Redesigning a nanobody against a bacterial MPN domain protein

The starting design was a 115-residue nanobody, modelled against a helical patch and nearby loops of an MPN domain-containing protein from a Rhodospirillaceae bacterium. Every structure and binding effect described here was predicted by computer, and none was measured.

Target sequence: MILLRDNAMQKIVEDAERSYPNEACGLLLGERRGPDVHVASVHVSGNLSRTPRTHFEVDPQLRFDLERMAREKSLEVVAVYHSHPNGMAKPSEVDLSKAWEPGLVWIIAALKSGRVTDQRAYRIAIPKIEFMEINIQTKSD

Starting nanobody: QVQLVESGGGLVQAGGSLRLSCAASGFTSSYMIAYWYRQAPGKEREWVAAIIFGNGRTEYADSVKGRFTISRDNAKNTVYLQMNSLKPEDTAVYYCYVIQRGKYWGQGTQVTVSA

Modelled complex:
Amino acid sequence: MILLRDNAMQKIVEDAERSYPNEACGLLLGERRGPDVHVASVHVSGNLSRTPRTHFEVDPQLRFDLERMAREKSLEVVAVYHSHPNGMAKPSEVDLSKAWEPGLVWIIAALKSGRVTDQRAYRIAIPKIEFMEINIQTKSD
Amino acid sequence: QVQLVESGGGLVQAGGSLRLSCAASGFTSSYMIAYWYRQAPGKEREWVAAIIFGNGRTEYADSVKGRFTISRDNAKNTVYLQMNSLKPEDTAVYYCYVIQRGKYWGQGTQVTVSA
Repeated sequence: MILLRDNAMQKIVEDAERSYPNEACGLLLGERRGPDVHVASVHVSGNLSRTPRTHFEVDPQLRFDLERMAREKSLEVVAVYHSHPNGMAKPSEVDLSKAWEPGLVWIIAALKSGRVTDQRAYRIAIPKIEFMEINIQTKSD
Repeated sequence: QVQLVESGGGLVQAGGSLRLSCAASGFTSSYMIAYWYRQAPGKEREWVAAIIFGNGRTEYADSVKGRFTISRDNAKNTVYLQMNSLKPEDTAVYYCYVIQRGKYWGQGTQVTVSA
């Protein structure tokens, strides 16, 4: 499962709605505890894709800054999020082609008419690359 | 298929210089973030330097600032570490580490600095 505070999920939702009709994206810092991921913070990225309505590309400047912060705080980049403006909280074929970091949890926020209606999380199964849905747990700030 | 190949390690006297290279094949350089890490015998692997290929921004560990310079060649997908004023405490295996949609480690190259 992936565990995060209510305000962390709210930050993802707000970014997804603000970015509509483009895909939002960003990264999460946290800790890995066995099969579970505990989120410490959420960090919004600009979407650097040339086709942002259907694709996302996280800004390498953000990843660079987060790797430094992670070293300083003994944290890791544990998750990526992005949004689907088309209403499906489910990995696309494009998402599968980008799944090169097996330890990363993926959070997908789905929108209908500019509002988030669903959020789901996935881990990447190994040795073959495929998405497996996992539970999202939220806790009070 | 992605691959990282380090080279340029060796034995050098204290105060000397070495230049490490890491050839990164199978990556898109504009999205690549490259790092040098090192691991001395009996110690944990530690970060040394980092560079963003897209804009050339760099960062250094305090222990190497002013002595080491990380650079890149976007056309060759190659990252370099110029190590000057080497000290015996710089003796370690040096690892290339790249982030682009995944995390990739090289096999390492030995640097030995004699007193």

Residues are numbered sequentially along each chain, without an antibody numbering scheme. The nanobody's I33, A50 and I52 gathered around the target's F64. In CDR1, Y31 lay against the target's E57 and Y35 against its E67, while framework residue W47 met its R71. In CDR2, N55 and R57 touched the target's Q61, and E59 formed a salt bridge with its R68. CDR3 placed I99 against the target's R63 and E67, with R101 and K103 reaching the loop around its W100 and E101.

Each candidate made one substitution in the template, meaning the best design so far, and was compared with it.

Candidate 1. Y31I, in CDR1, came out far behind in the prediction. The tyrosine had rested against the target's E57, and with isoleucine the complex had no reliable pose. A shorter, branched side chain probably could not reproduce the fit of the flat ring.

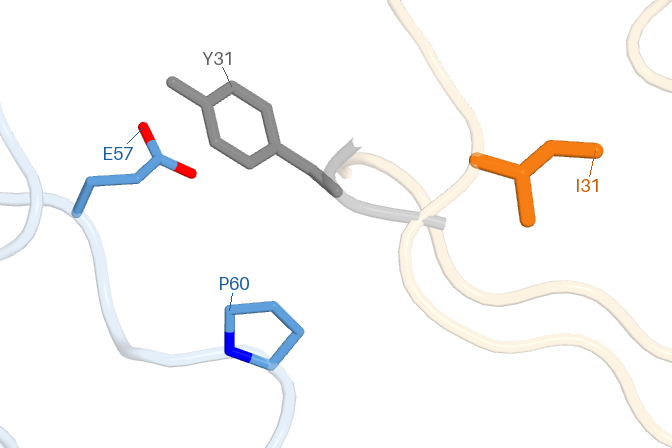
Y31I overlaid on the template's pose near target E57 and P60, with the old side chain gray, the new one orange and target residues blue. These views use one predicted model apiece and draw its polar contacts as dashes; a bond that most other predictions lack is treated as absent in the text.

Candidate 2. With G102E in CDR3, predicted affinity was much lower. The glycine had only grazed the target's W100 and E101, yet replacing it left the docking uncertain. Glutamate may have crowded that loop or strained the CDR3 backbone, and it would also have brought a negative charge near the target's E101.

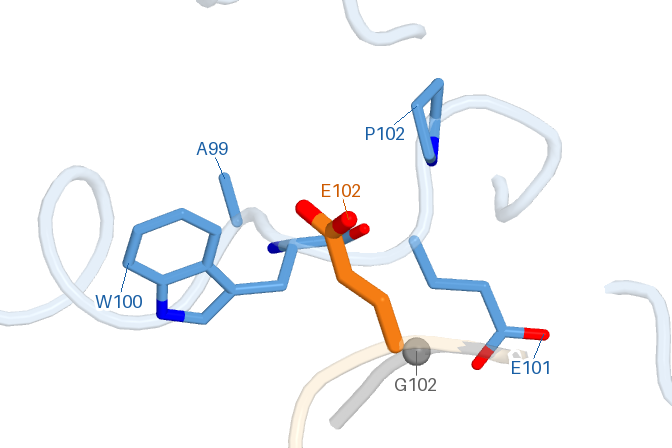
G102E overlaid on the template's pose, beside target A99, W100, E101 and P102.

Candidate 3. N55R, in CDR2, lowered predicted affinity. The asparagine had made a hydrogen bond to the target's Q61, whereas the arginine version found no dependable placement. Arginine can donate hydrogen bonds too, but its length may have been a poor match for a partner within reach of a short amide.

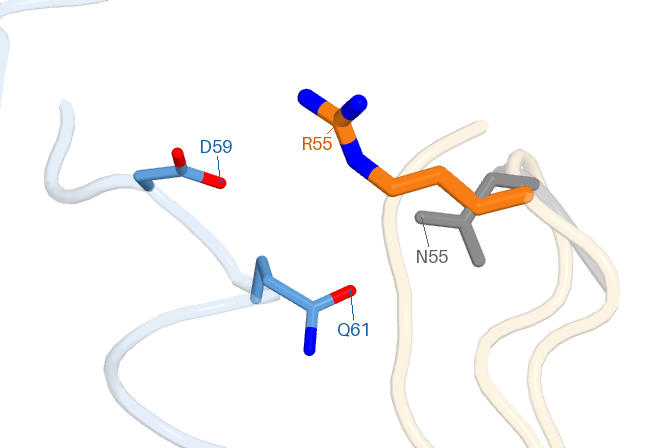
N55R with target D59 and Q61.

Candidate 4. The CDR2 substitution E59Q fell far behind in the prediction. The glutamate had lain against the target's F64 and paired with its R68, despite the like-charged D65 nearby. Glutamine keeps almost the same shape without the charge, so the loss of a well-defined pose suggests that the salt bridge outweighed any repulsion.

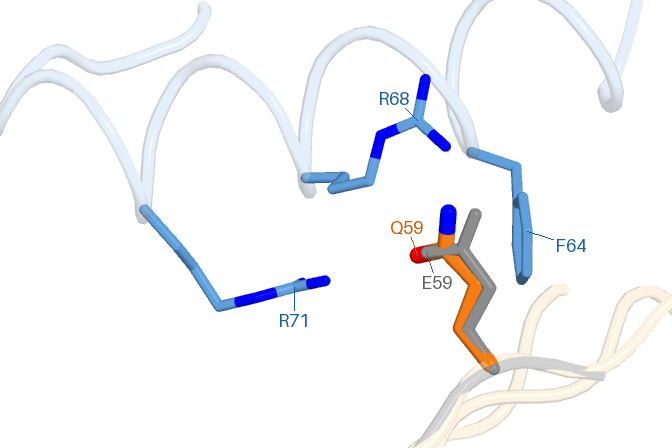
E59Q overlaid on the template's pose, with target F64, R68 and R71.

Candidate 5. Predicted affinity dropped sharply with I99D in CDR3. The isoleucine had nestled against the target's R63 and E67, and the aspartate version could not be placed with confidence. Although both target residues are charged, their side chains have hydrocarbon stems, which likely suited a nonpolar neighbor better than a carboxylate.

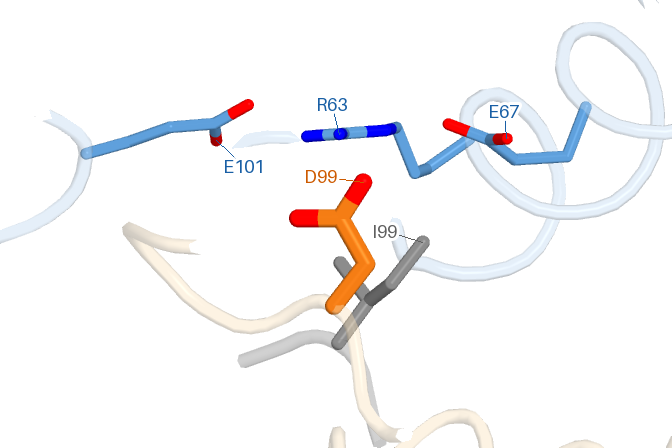
I99D overlaid on the template's pose, with target R63, E67 and E101.

Candidate 6. G102Y put the design well behind in the prediction. Glycine's glancing contact with the target's W100 and E101 gave way to an unsettled complex. Since both an acid and a neutral ring did badly here, limited space or a need for glycine's backbone freedom seemed a better explanation than charge.

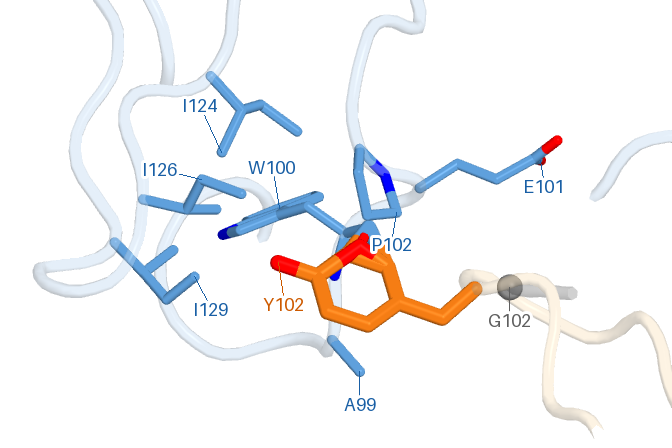
G102Y with target A99, W100, E101, P102, I124, I126 and I129.

Candidate 7. Y35S, in CDR1, left predicted affinity about level. The tyrosine had leaned on the target's E67, while serine made no consistent contact, and the nanobody's Y31 picked up a contact with the target's P60. Tyrosine at position 35 apparently offered little net benefit over a small side chain. With no clear gain, the starting design remained the template.

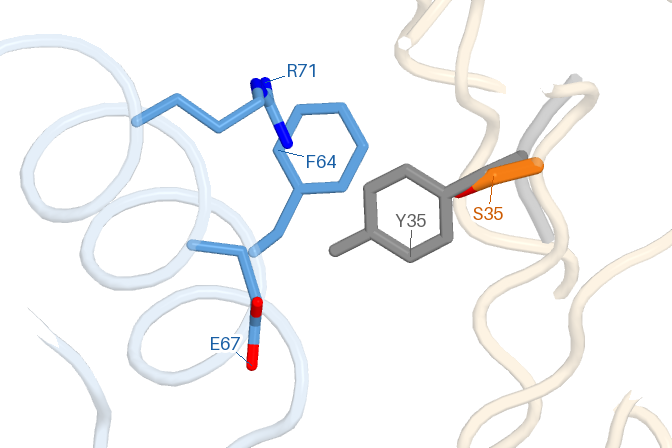
Y35S with target F64, E67 and R71.

Candidate 8. For I99N, predicted affinity was far lower. The isoleucine's fit against the target's R63 and E67 was replaced by an uncertain pose, as with aspartate. Asparagine is neutral, so charge alone could not account for both results. The position more likely needed isoleucine's hydrophobic bulk.

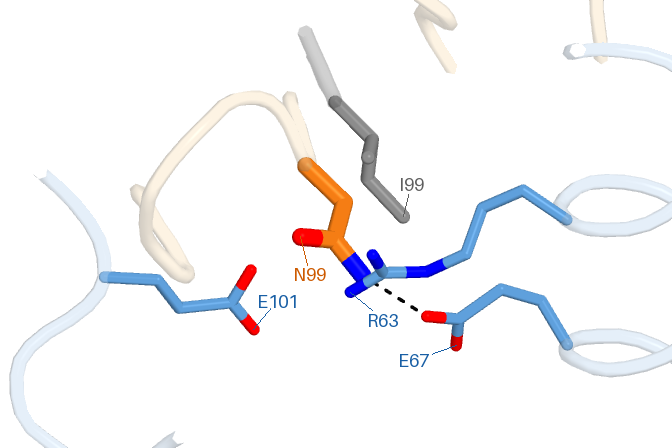
I99N with target R63, E67 and E101.

Candidate 9. Y31D finished far behind the template in the prediction. No trustworthy arrangement emerged once the ring beside the target's E57 was gone. Aspartate offers much less surface than tyrosine, and putting one acid near another may have added to the cost.

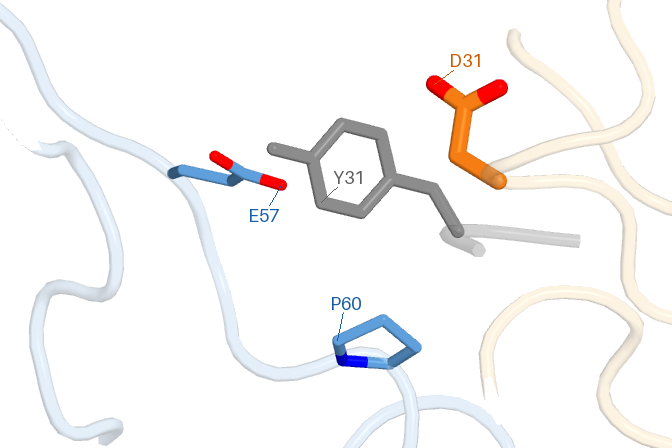
Y31D with target E57 and P60.

Candidate 10. Y31W gave a much lower predicted affinity. Tryptophan kept an aromatic ring where tyrosine had met the target's E57, but the pose again became unreliable. Taken with isoleucine and aspartate, this suggested a need for tyrosine's particular size and shape, or perhaps its hydroxyl.

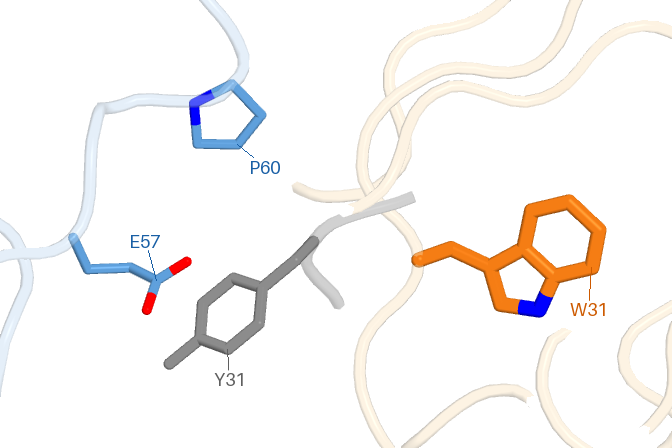
Y31W overlaid on the template's pose, near target E57 and P60.

Candidate 11. Y35F came out ahead in the prediction and became the template. Phenylalanine kept the contact with the target's E67 while shedding the hydroxyl. Elsewhere, the nanobody's Y31 gained the target's P60, its R101 stopped resting on the target's K98, and its K103 moved away from the like-charged R63. The P60 contact had also appeared with serine, so it was unlikely to be the whole explanation. Perhaps the ring helped and its hydroxyl was costly to bury, leaving serine, which lost the ring altogether, about even.

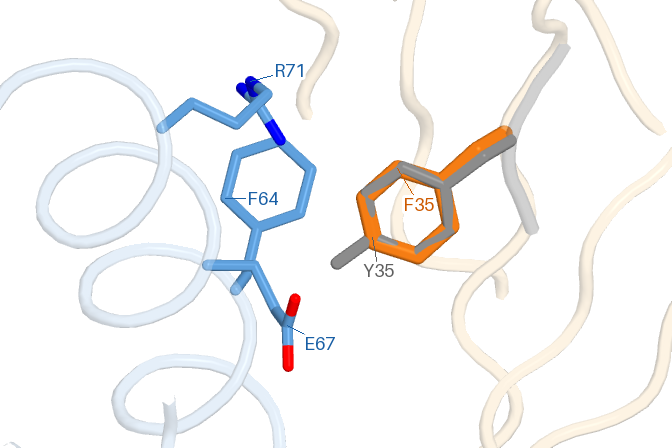
Y35F with target F64, E67 and R71.

Candidate 12. A50K, in CDR2, sent predicted affinity far below that of the new template. The alanine had sat against the target's F64, and the lysine version had no convincing pose. A long, charged side chain probably lacked room beside that ring, and would have brought positive charge toward the target's R68 and R71.

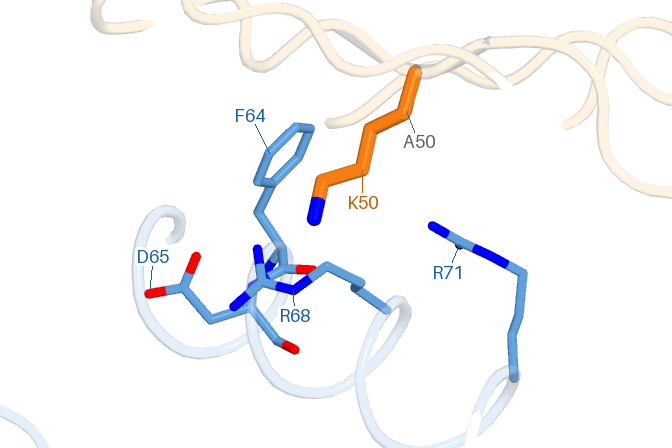
A50K overlaid on the template's pose, with target F64, D65, R68 and R71.

Candidate 13. The prediction put R57Y, in CDR2, far behind. In this template the arginine had lain along the target's Q61 and F64, close to the like-charged R68. Tyrosine removed that possible repulsion, yet the docking became doubtful. Arginine's flexibility, or its attraction to the target's nearby D65, may have mattered more.

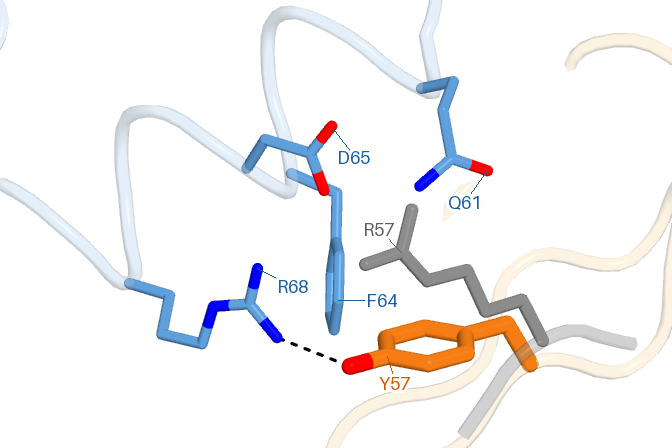
R57Y with target Q61, F64, D65 and R68.

Candidate 14. R101K, in CDR3, raised predicted affinity and was carried forward alongside Y35F. The arginine had touched the target's W100 and formed a salt bridge with its E57, but also lay near its positive K98. Lysine kept only the W100 contact, and the nanobody's Y31 lost touch with E57 as well. Relief from repulsion by K98 may have helped, though the contacts do not fully explain the gain.

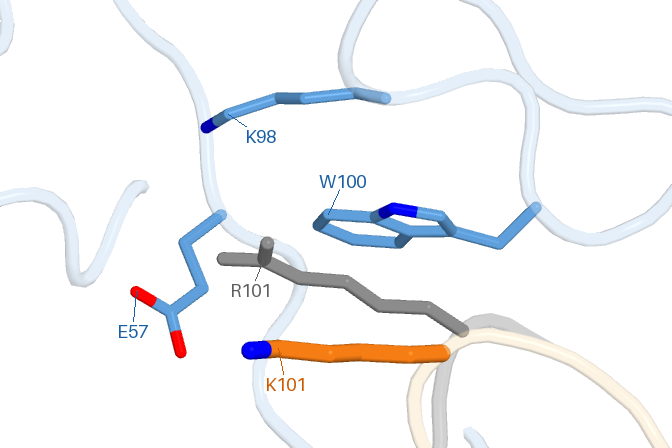
R101K with target E57, K98 and W100.

Candidate 15. With I52L in CDR2, the design moved ahead in the prediction, and this substitution joined the other two in the template. Isoleucine and leucine both touched the target's P60, Q61 and F64, so the partners alone did not explain the difference. Leucine branches farther from the backbone and may have fitted that surface more comfortably.

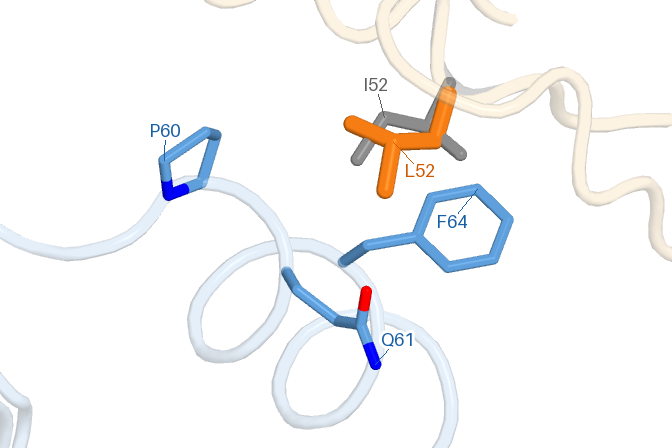
I52L with target P60, Q61 and F64.

Candidate 16. Predicted affinity was much lower after N55L. Leucine is close to asparagine in size, but its side chain cannot make the hydrogen bond to the target's Q61, and no secure pose was found. Together with the arginine result, this pointed to a need for a short, polar side chain.

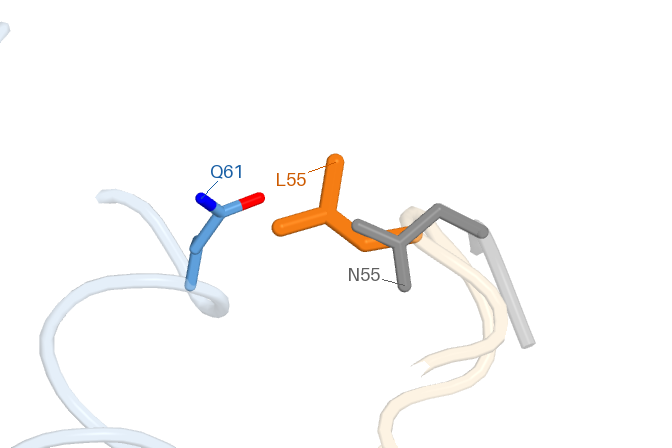
N55L overlaid on the template's pose, beside target Q61.

Candidate 17. E59L landed far behind in the prediction. In this template the glutamate had touched the target's F64 and formed salt bridges with both R68 and R71. Leucine could in principle cover F64 but could pair with neither arginine, and the pose became uncertain. As with glutamine, the missing negative charge was the likely cause.

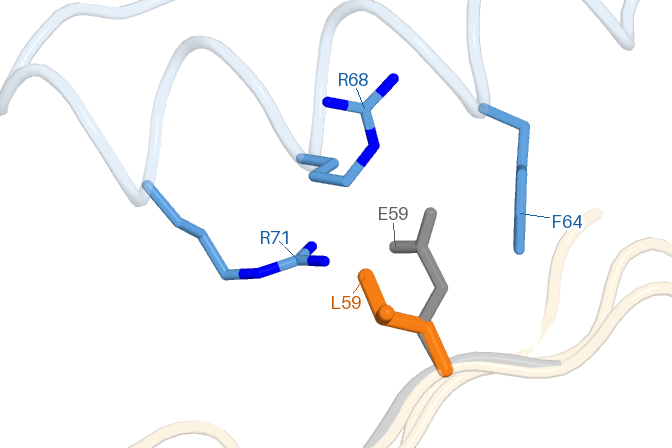
E59L overlaid on the template's pose, with target F64, R68 and R71.

The best design overall was candidate 15, which combined Y35F, R101K and I52L. It came out far ahead of the starting design in the prediction, and its interface was modelled with confidence.

Final nanobody: QVQLVESGGGLVQAGGSLRLSCAASGFTSSYMIAFWYRQAPGKEREWVAAILFGNGRTEYADSVKGRFTISRDNAKNTVYLQMNSLKPEDTAVYYCYVIQKGKYWGQGTQVTVSA

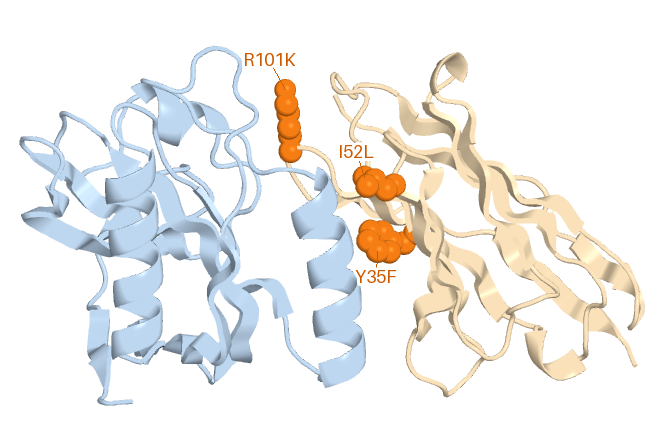
The whole final complex, with the target pale blue, the nanobody pale orange and side chains that differ from the start shown as orange spheres.

Against this target, the predictions favored a close-fitting nonpolar center on the helical patch. The nanobody's I33, A50 and L52 surrounded the target's F64, with a small side chain preferred at 50 and leucine ahead of isoleucine at 52. Phenylalanine did best at 35, against the target's E67, and hydrophobic I99 suited the stems of its R63 and E67. Position 31 favored tyrosine, which ended up against the target's P60. The nanobody's W47 met the target's R71, though neither W47 nor I33 was varied.

Around that center, the predictions favored specific polar partners: asparagine at 55 for the target's Q61, glutamate at 59 for its R68 and R71, and arginine at 57, which formed a salt bridge with its D65 in the final model. At the target's loop, lysine was preferred to arginine at 101, beside W100, with glycine kept at 102 and K103 resting against the target's E101.

The predictions argued against neutralizing position 59, making 99 polar, adding bulk at 50 or 102, or trading Y31, N55 or R57 for the alternatives tried. Every gain in predicted affinity came from a conservative substitution that kept the side chain's character and adjusted its shape.